A minibinder for an Aeromonas DUF6979 protein

The target is a DUF6979 family protein from Aeromonas, possibly one domain of it. Its site spans helices and adjoining loops, mixing hydrophobic and charged side chains.

Target sequence: MNKTVYGLAAVEAAGLVSFGTKPREAWDMAVKDLSASARAKGCPRSAFIGLCDMGYVRKSKPIVFDVDELGKNARYAIEAVRILKNSSFNYKADKLWHTVIQESDNPEKQHNGQMHVVMALMDARLIDFSRV

Starting binder, 93 residues: EEFEEDELSEEQREQVKELLKDNAENFYFIVRYFRENGGPDERLEEIIQKALDSFFAKLKKILGDGSEELRYRLREIFLQFIEEKFEEEAEDD

This is the structural model for those sequences.
Amino acid sequence: MNKTVYGLAAVEAAGLVSFGTKPREAWDMAVKDLSASARAKGCPRSAFIGLCDMGYVRKSKPIVFDVDELGKNARYAIEAVRILKNSSFNYKADKLWHTVIQESDNPEKQHNGQMHVVMALMDARLIDFSRV
Amino acid sequence: EEFEEDELSEEQREQVKELLKDNAENFYFIVRYFRENGGPDERLEEIIQKALDSFFAKLKKILGDGSEELRYRLREIFLQFIEEKFEEEAEDD
Repeated sequence: MNKTVYGLAAVEAAGLVSFGTKPREAWDMAVKDLSASARAKGCPRSAFIGLCDMGYVRKSKPIVFDVDELGKNARYAIEAVRILKNSSFNYKADKLWHTVIQESDNPEKQHNGQMHVVMALMDARLIDFSRV
Repeated sequence: EEFEEDELSEEQREQVKELLKDNAENFYFIVRYFRENGGPDERLEEIIQKALDSFFAKLKKILGDGSEELRYRLREIFLQFIEEKFEEEAEDD
């Protein structure tokens, strides 16, 4: 499974959002040419959409103001971004996930692409930390 | 200077300048990430086309329907700005 693919998709989708495409449509367009299983993967999709819906992606329009209204995969992404705001710049996806999940019901759970979405947006400077 | 058309108000000129800067900056960050991470050229070309479509739609709202010639001139300026950003990166990176 190519985890860089979800990072590239996230950056493309964020670009489309900044040009006016709605987050769900932007993600679906960004993964259009990927395999059927990659297009159907919900964890990175929910992470991207949740970040946009909270206004954490540059130029996204916030429509959710309480993280508890989001599903779990989106909340993982939101927590990851909040950790990045308050920390040094030395995180990689696996370490960031470990930090996110260690206080949860199932700290042994593995992420399924959602941290690659977060890290790609961070690396591309597409996270609006003034809103975090 | 490119906006010395006598049909533009001061407000329209400011809105167009902000639109050009804002769209070019976002585009620059996306292109840089794709270059650094091996993003496919075909997907980058698709993003460029969508950015142009977005730019034209926003420009039409600012300038109105009767401004087609000016919109094409501004498209050329936007494309020039993107090319200059790419050339700067190639020389500096």

The starting binder lays helices 1 and 2 across target Leu8, Val11 and Phe19, with salt bridges to target Glu12, Arg58 and Lys59. All structures and binding effects here come from computation, and none has been measured. Residues belong to the binder unless marked as the target's.

1. What comes of aspartate in place of Phe29 and isoleucine in place of Gly39? Prediction: The design ranks far better and becomes the current lead. On helix 1, Asp29 trades packing against target Arg58 and Arg125 for a salt bridge to Arg58, which Glu25 gives up. In a loop, Ile39 rests against target Leu8, which glycine hardly reaches. Either mutation could explain the gain, and both are kept.

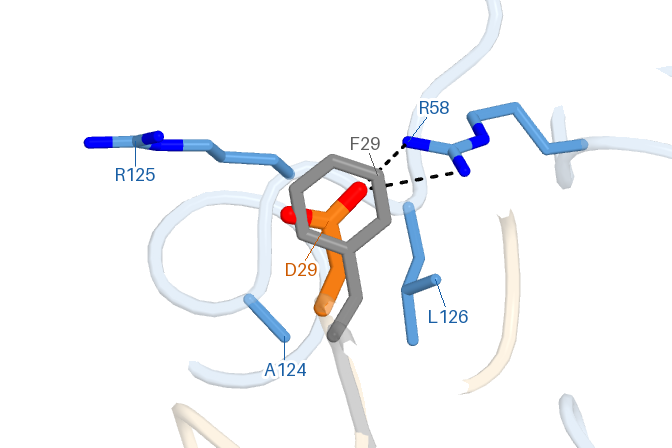
Aspartate in place of Phe29 near target Arg58 and Arg125, with the old side chain gray, the new one orange and target residues blue. In every panel, a dashed line is a polar contact in that particular model; the description keeps to bonds found in a majority of the models.

2. What about arginine in place of Lys50 and leucine in place of Phe78? Prediction: This is a poorer predicted binder. On helix 2, Arg50 keeps the salt bridge to target Glu12 but approaches the similarly charged target Lys32. On helix 3, Leu78 loses contact with target Phe19. Repulsion and lost packing may both contribute.

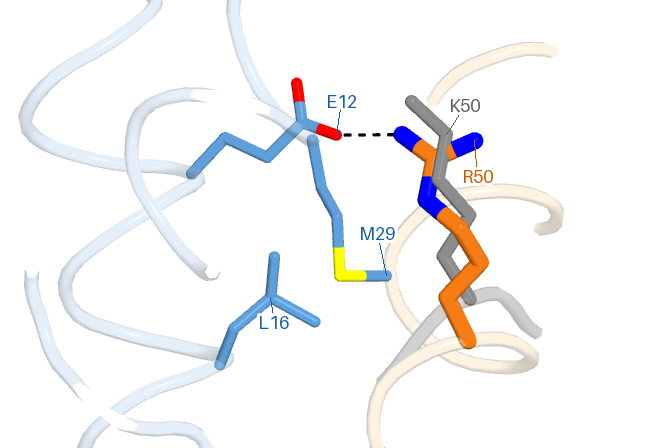
Arginine in place of Lys50, near target Glu12, Leu16 and Met29.

3. How do valine in place of Asp29 and phenylalanine in place of Tyr33 fare? Prediction: They rank far worse. Val29 cannot form the salt bridge to target Arg58. Without its hydroxyl, the helix 1 ring at position 33 still meets target Val11 and Ala124 but leaves target Ala120 and Asp123. The binder also shifts on the site.

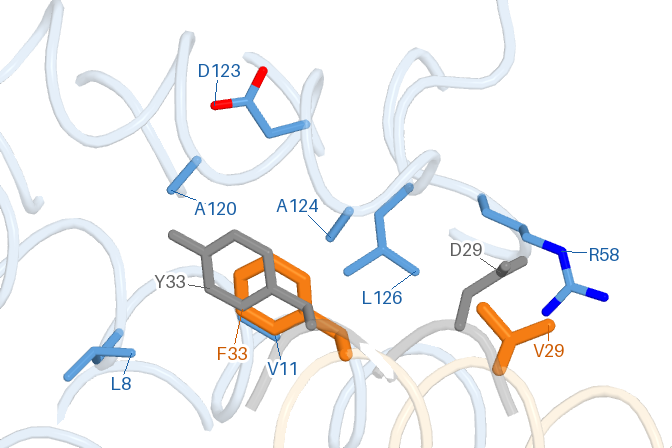
Valine in place of Asp29 and phenylalanine in place of Tyr33, near target Val11, Arg58 and Asp123.

4. What follows from valine in place of Leu20 and serine in place of Asn23? Prediction: The pair is predicted to be very harmful. In the current lead's helix 1, Leu20 has no lasting target contact, while Asn23 hydrogen-bonds to target Ser18 and lies against target Phe19. The mutant cannot be placed reliably, so its contacts are unknown.

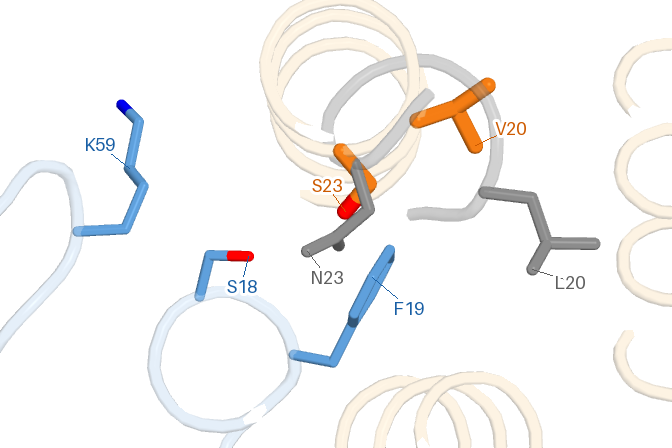
Valine in place of Leu20 and serine in place of Asn23, with target Ser18, Phe19 and Lys59.

5. What about glutamine in place of Asn23 and lysine in place of Leu52? Prediction: The design ranks worse. Gln23 stays against target Phe19 but loses the hydrogen bond to target Ser18, perhaps because its amide reaches too far. On helix 2, Lys52 gives up a faint contact with that phenylalanine, and the binder moves.

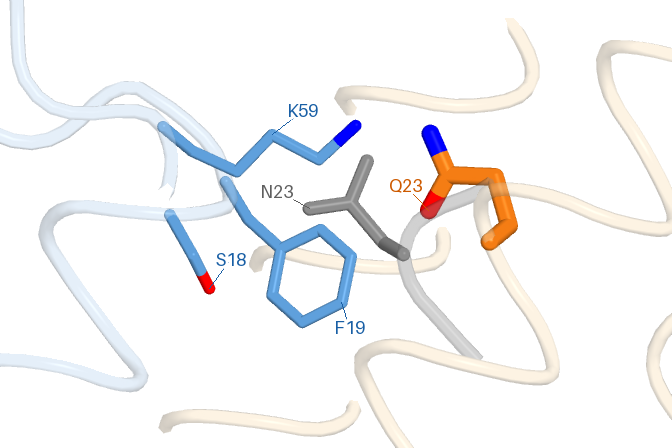
Glutamine in place of Asn23, near target Ser18 and Phe19.

6. What do valine in place of Phe27 and aspartate in place of Lys58 do? Prediction: They are predicted to weaken binding greatly. On helix 1, the smaller Val27 reaches target Phe19 but no longer covers target Gly15. On helix 2, Asp58 loses lysine's contact with target Gly20. Reaching these glycines, which lack side chains, may take longer residues.

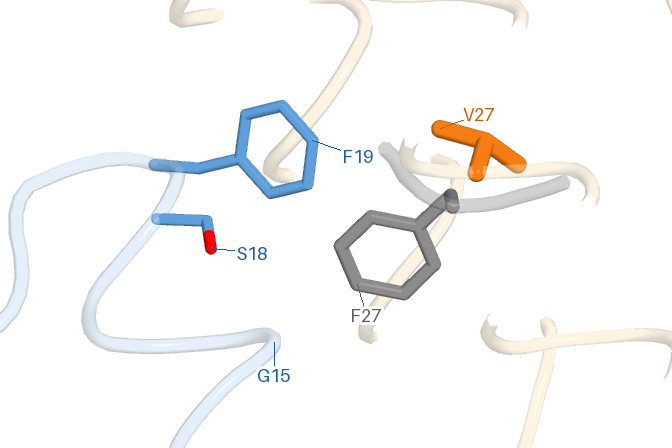
Valine in place of Phe27, near target Gly15 and Phe19.

7. How about serine in place of Glu25 and alanine in place of Leu52? Prediction: The result is a poorer predicted binder. Position 25, on helix 1, only grazes target Arg58 either way, and Ala52 drops a marginal contact with target Phe19. The cost may be indirect, since Phe27 leaves target Gly15 and Phe19, and Lys50 parts from target Glu12.

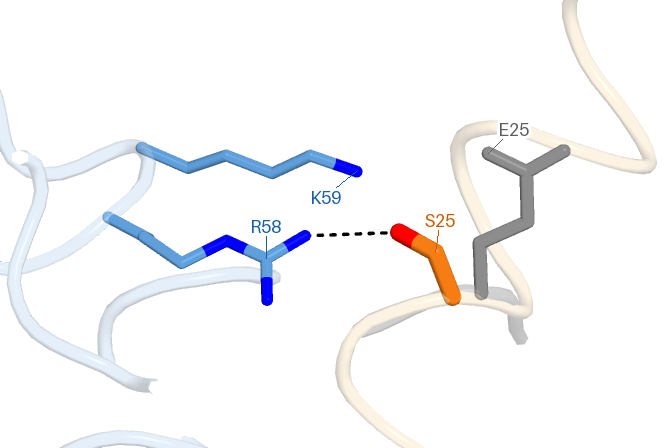
Serine in place of Glu25, near target Arg58 and Lys59.

8. What happens with tyrosine in place of Asn23 and valine in place of Phe34? Prediction: This design ranks far worse. It has no dependable modelled placement. The mutations remove both the amide that bonds to target Ser18 and a helix 1 ring covering target Leu8, Val11 and Glu12, so either could be responsible.

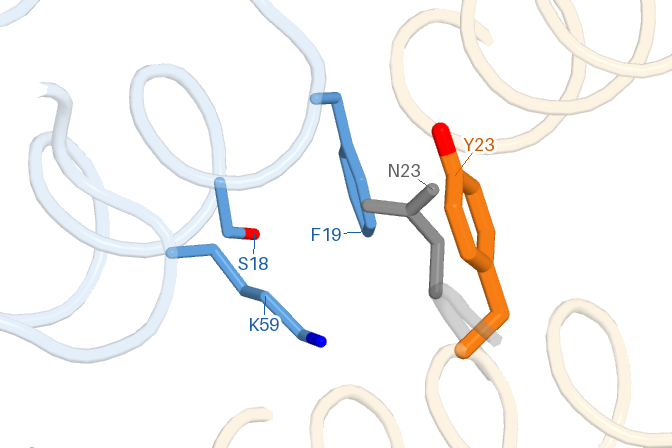
Tyrosine in place of Asn23, with target Ser18 and Phe19.

9. What does isoleucine in place of Leu52 do? Prediction: It is predicted to be harmful. A light touch on target Phe19 disappears, and Asn26 loses contact with target Lys59, though Arg43 gains a salt bridge to target Glu12. These small changes do not clearly explain the result.

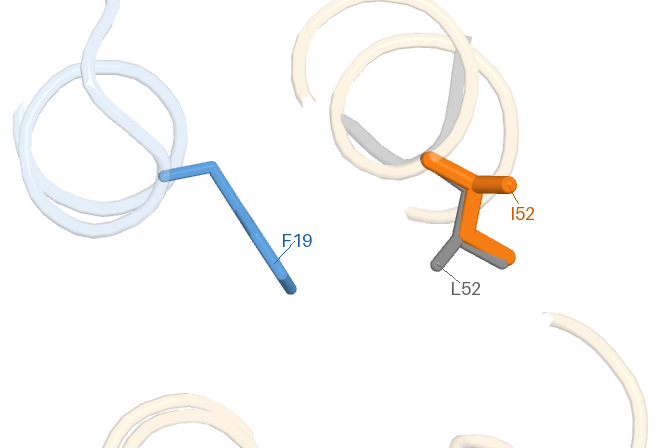
Isoleucine in place of Leu52, with target Phe19.

10. How does tryptophan in place of Asn26 fare? Prediction: It makes a far poorer predicted binder. Asn26, on helix 1, hydrogen-bonds to target Arg58 and rests against target Lys59. With tryptophan the binding arrangement is uncertain, possibly because the large ring cannot fit beside this target loop.

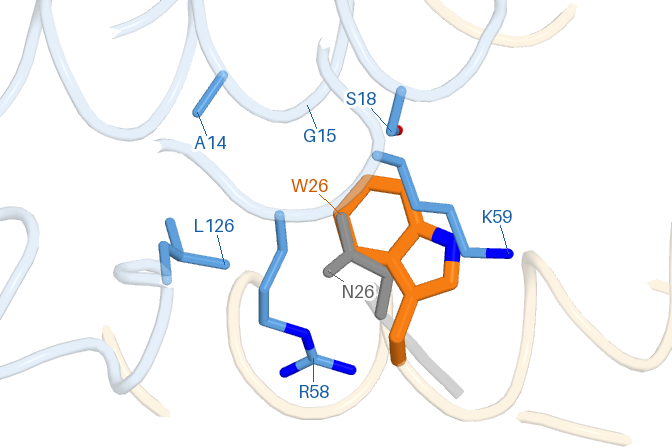
Tryptophan in place of Asn26, with target Ser18, Arg58 and Lys59.

11. What about phenylalanine in place of Leu20 and leucine in place of Glu25? Prediction: Together they are predicted to weaken binding greatly. No trustworthy complex emerges. Leu20 has no regular target partner and Glu25 only skims target Arg58, so the old contacts offer little explanation.

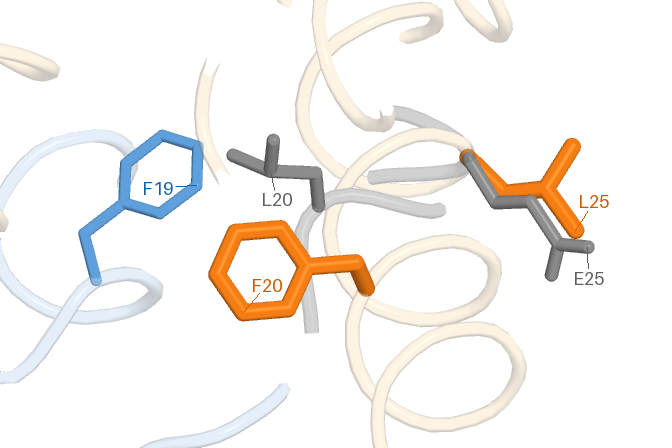
Phenylalanine in place of Leu20 and leucine in place of Glu25, with target Phe19.

12. What is the effect of leucine in place of Ile30? Prediction: The mutation ranks worse. Ile30, on helix 1, spans target Val11 and Leu126, whereas leucine reaches only the valine. The two side chains are similar in size and hydrophobicity, which suggests that branching matters here.

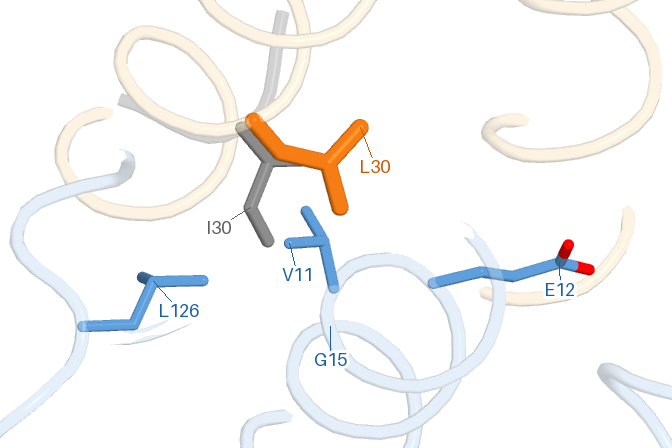
Leucine in place of Ile30, near target Val11 and Leu126.

13. What comes of tyrosine in place of both Asp29 and Phe55? Prediction: This better predicted binder becomes the current lead. Tyr29 exchanges the salt bridge to target Arg58 for packing against target Arg125, whose flat charged group can suit an aromatic ring. On helix 2, Tyr55 stays against target Phe19, now joined by Leu19 and Leu20. Neither mutation can be credited alone.

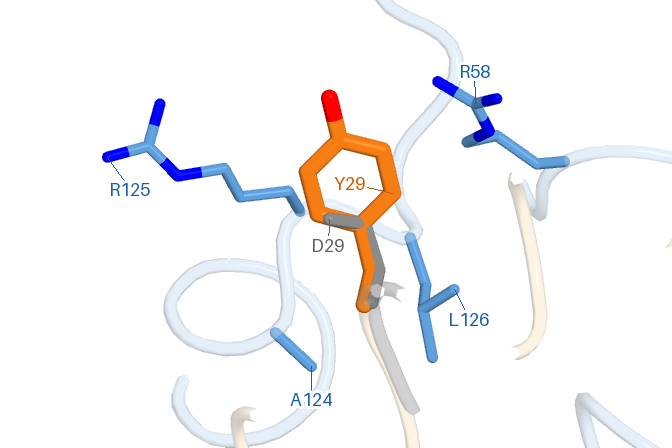
Tyrosine in place of Asp29, near target Arg58 and Arg125.

14. How do leucine in place of Phe27 and leucine in place of Phe78 fare? Prediction: They are predicted to be harmful. Leu27 keeps target Phe19 but loses target Gly15, while Leu78 no longer reaches that phenylalanine. The binder shifts, and Leu19 and Leu20 leave it too. The larger rings probably fill this region more fully.

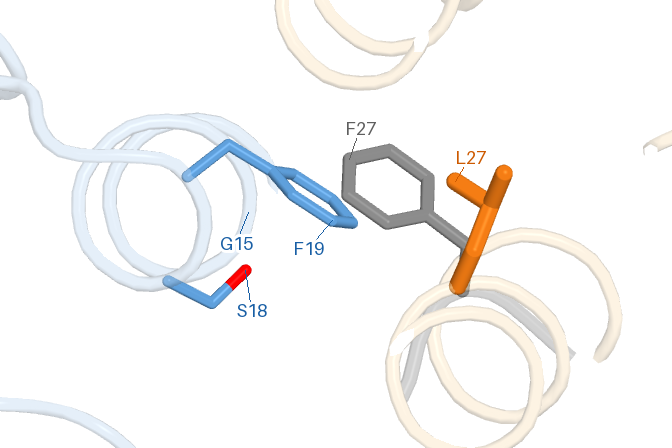
Leucine in place of Phe27, near target Gly15 and Phe19.

15. What about glutamine in place of Arg32 and glutamate in place of Lys58? Prediction: The design ranks far worse. Gln32 removes a helix 1 positive charge near target Arg125, but Glu58 loses lysine's hydrogen bond to the target Gly20 backbone. Leu19 and Leu20 also leave target Phe19, and Asn23 loses its bond to target Ser18. These losses may outweigh any relief from repulsion.

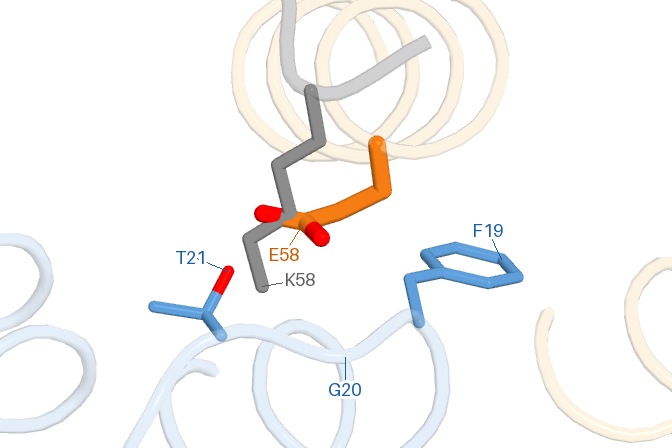
Glutamate in place of Lys58, near target Phe19 and Gly20.

16. What follows from glutamine in place of Tyr29 and glutamate in place of Lys50? Prediction: The pair is predicted to weaken binding. Gln29 still lies against target Arg125. Glu50 gains a salt bridge to target Lys32 but faces its former partner, target Glu12, with a like charge, a plausible source of the penalty.

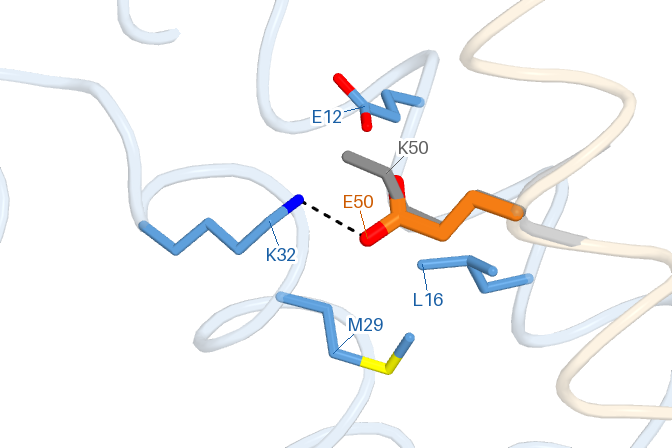
Glutamate in place of Lys50, near target Glu12 and Lys32.

17. What does isoleucine in place of Asn26 do? Prediction: It is predicted to strengthen binding and joins the current lead. Ile26 gives up the hydrogen bond to target Arg58 and nestles against target Ser18, Arg58 and Lys59. Asn23 gains hydrogen bonds to target Lys59 and the target Ser18 backbone, and Glu25 pairs with target Arg58, though Asp22 loses its bridge to target Lys59. A moderately sized hydrophobic residue seems to suit the carbon stems of these basic side chains.

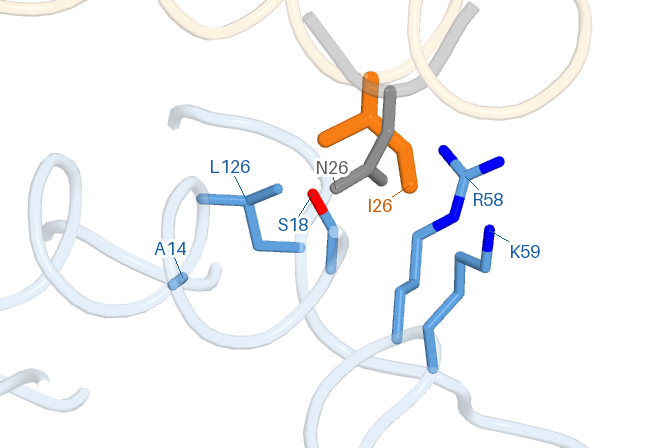
Isoleucine in place of Asn26, near target Ser18, Arg58 and Lys59.

18. How about valine in place of Arg32 and isoleucine in place of Lys58? Prediction: The design ranks better and becomes the current lead. Val32 makes no lasting target contact but removes the like charge near target Arg125. Ile58 preserves packing against target Gly20, while Ile26 leaves target Ser18. Easing repulsion while still reaching the glycine may explain the gain.

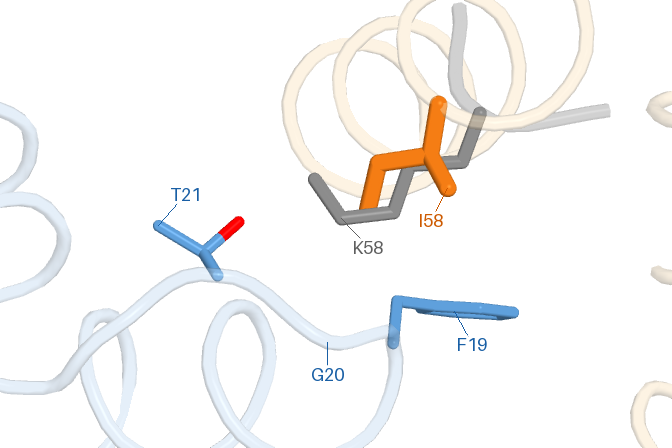
Isoleucine in place of Lys58, near target Phe19, Gly20 and Thr21.

Design 18 is the best overall, ranking far better than the start with a confidently predicted interface. It carries Ile26, Tyr29, Val32, Ile39, Tyr55 and Ile58.

Final sequence: EEFEEDELSEEQREQVKELLKDNAEIFYYIVVYFRENGIPDERLEEIIQKALDSYFAILKKILGDGSEELRYRLREIFLQFIEEKFEEEAEDD

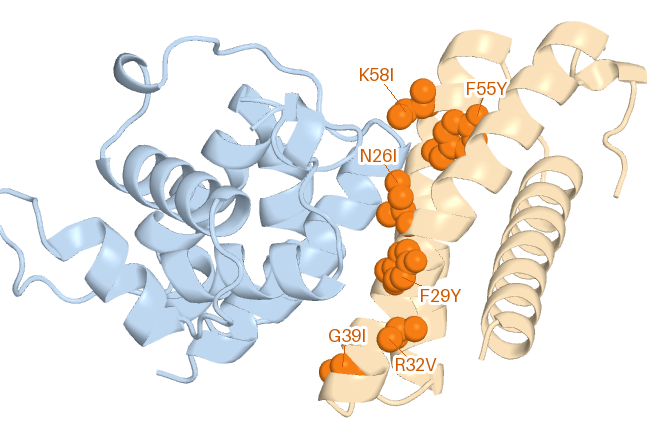
The final complex, with the target pale blue, the binder pale orange and side chains that differ from the start as orange spheres.

The predictions favor surrounding target Phe19 with aromatic residues at binder positions 27, 55 and 78 and leucines at 19, 20 and 52. Over the patch around target Leu8 and Val11, they favor Ile30, Tyr33 and Phe34. Toward target Ser18, Arg58 and Lys59, they favor Asn23 for hydrogen bonding, Glu25 for a salt bridge and Ile26 for packing. The preferred design also offers basic Arg43 and Lys50 to target Glu12, Tyr29 and an uncharged position 32 near target Arg125, and hydrophobic Ile58 to target Gly20.

Single mutations argue against tryptophan at 26, leucine at 30 and isoleucine at 52. Less certainly, because the mutations come in pairs, the predictions disfavor replacing Asn23, shrinking the rings at 27, 34 or 78, and putting acidic residues at 50 or 58.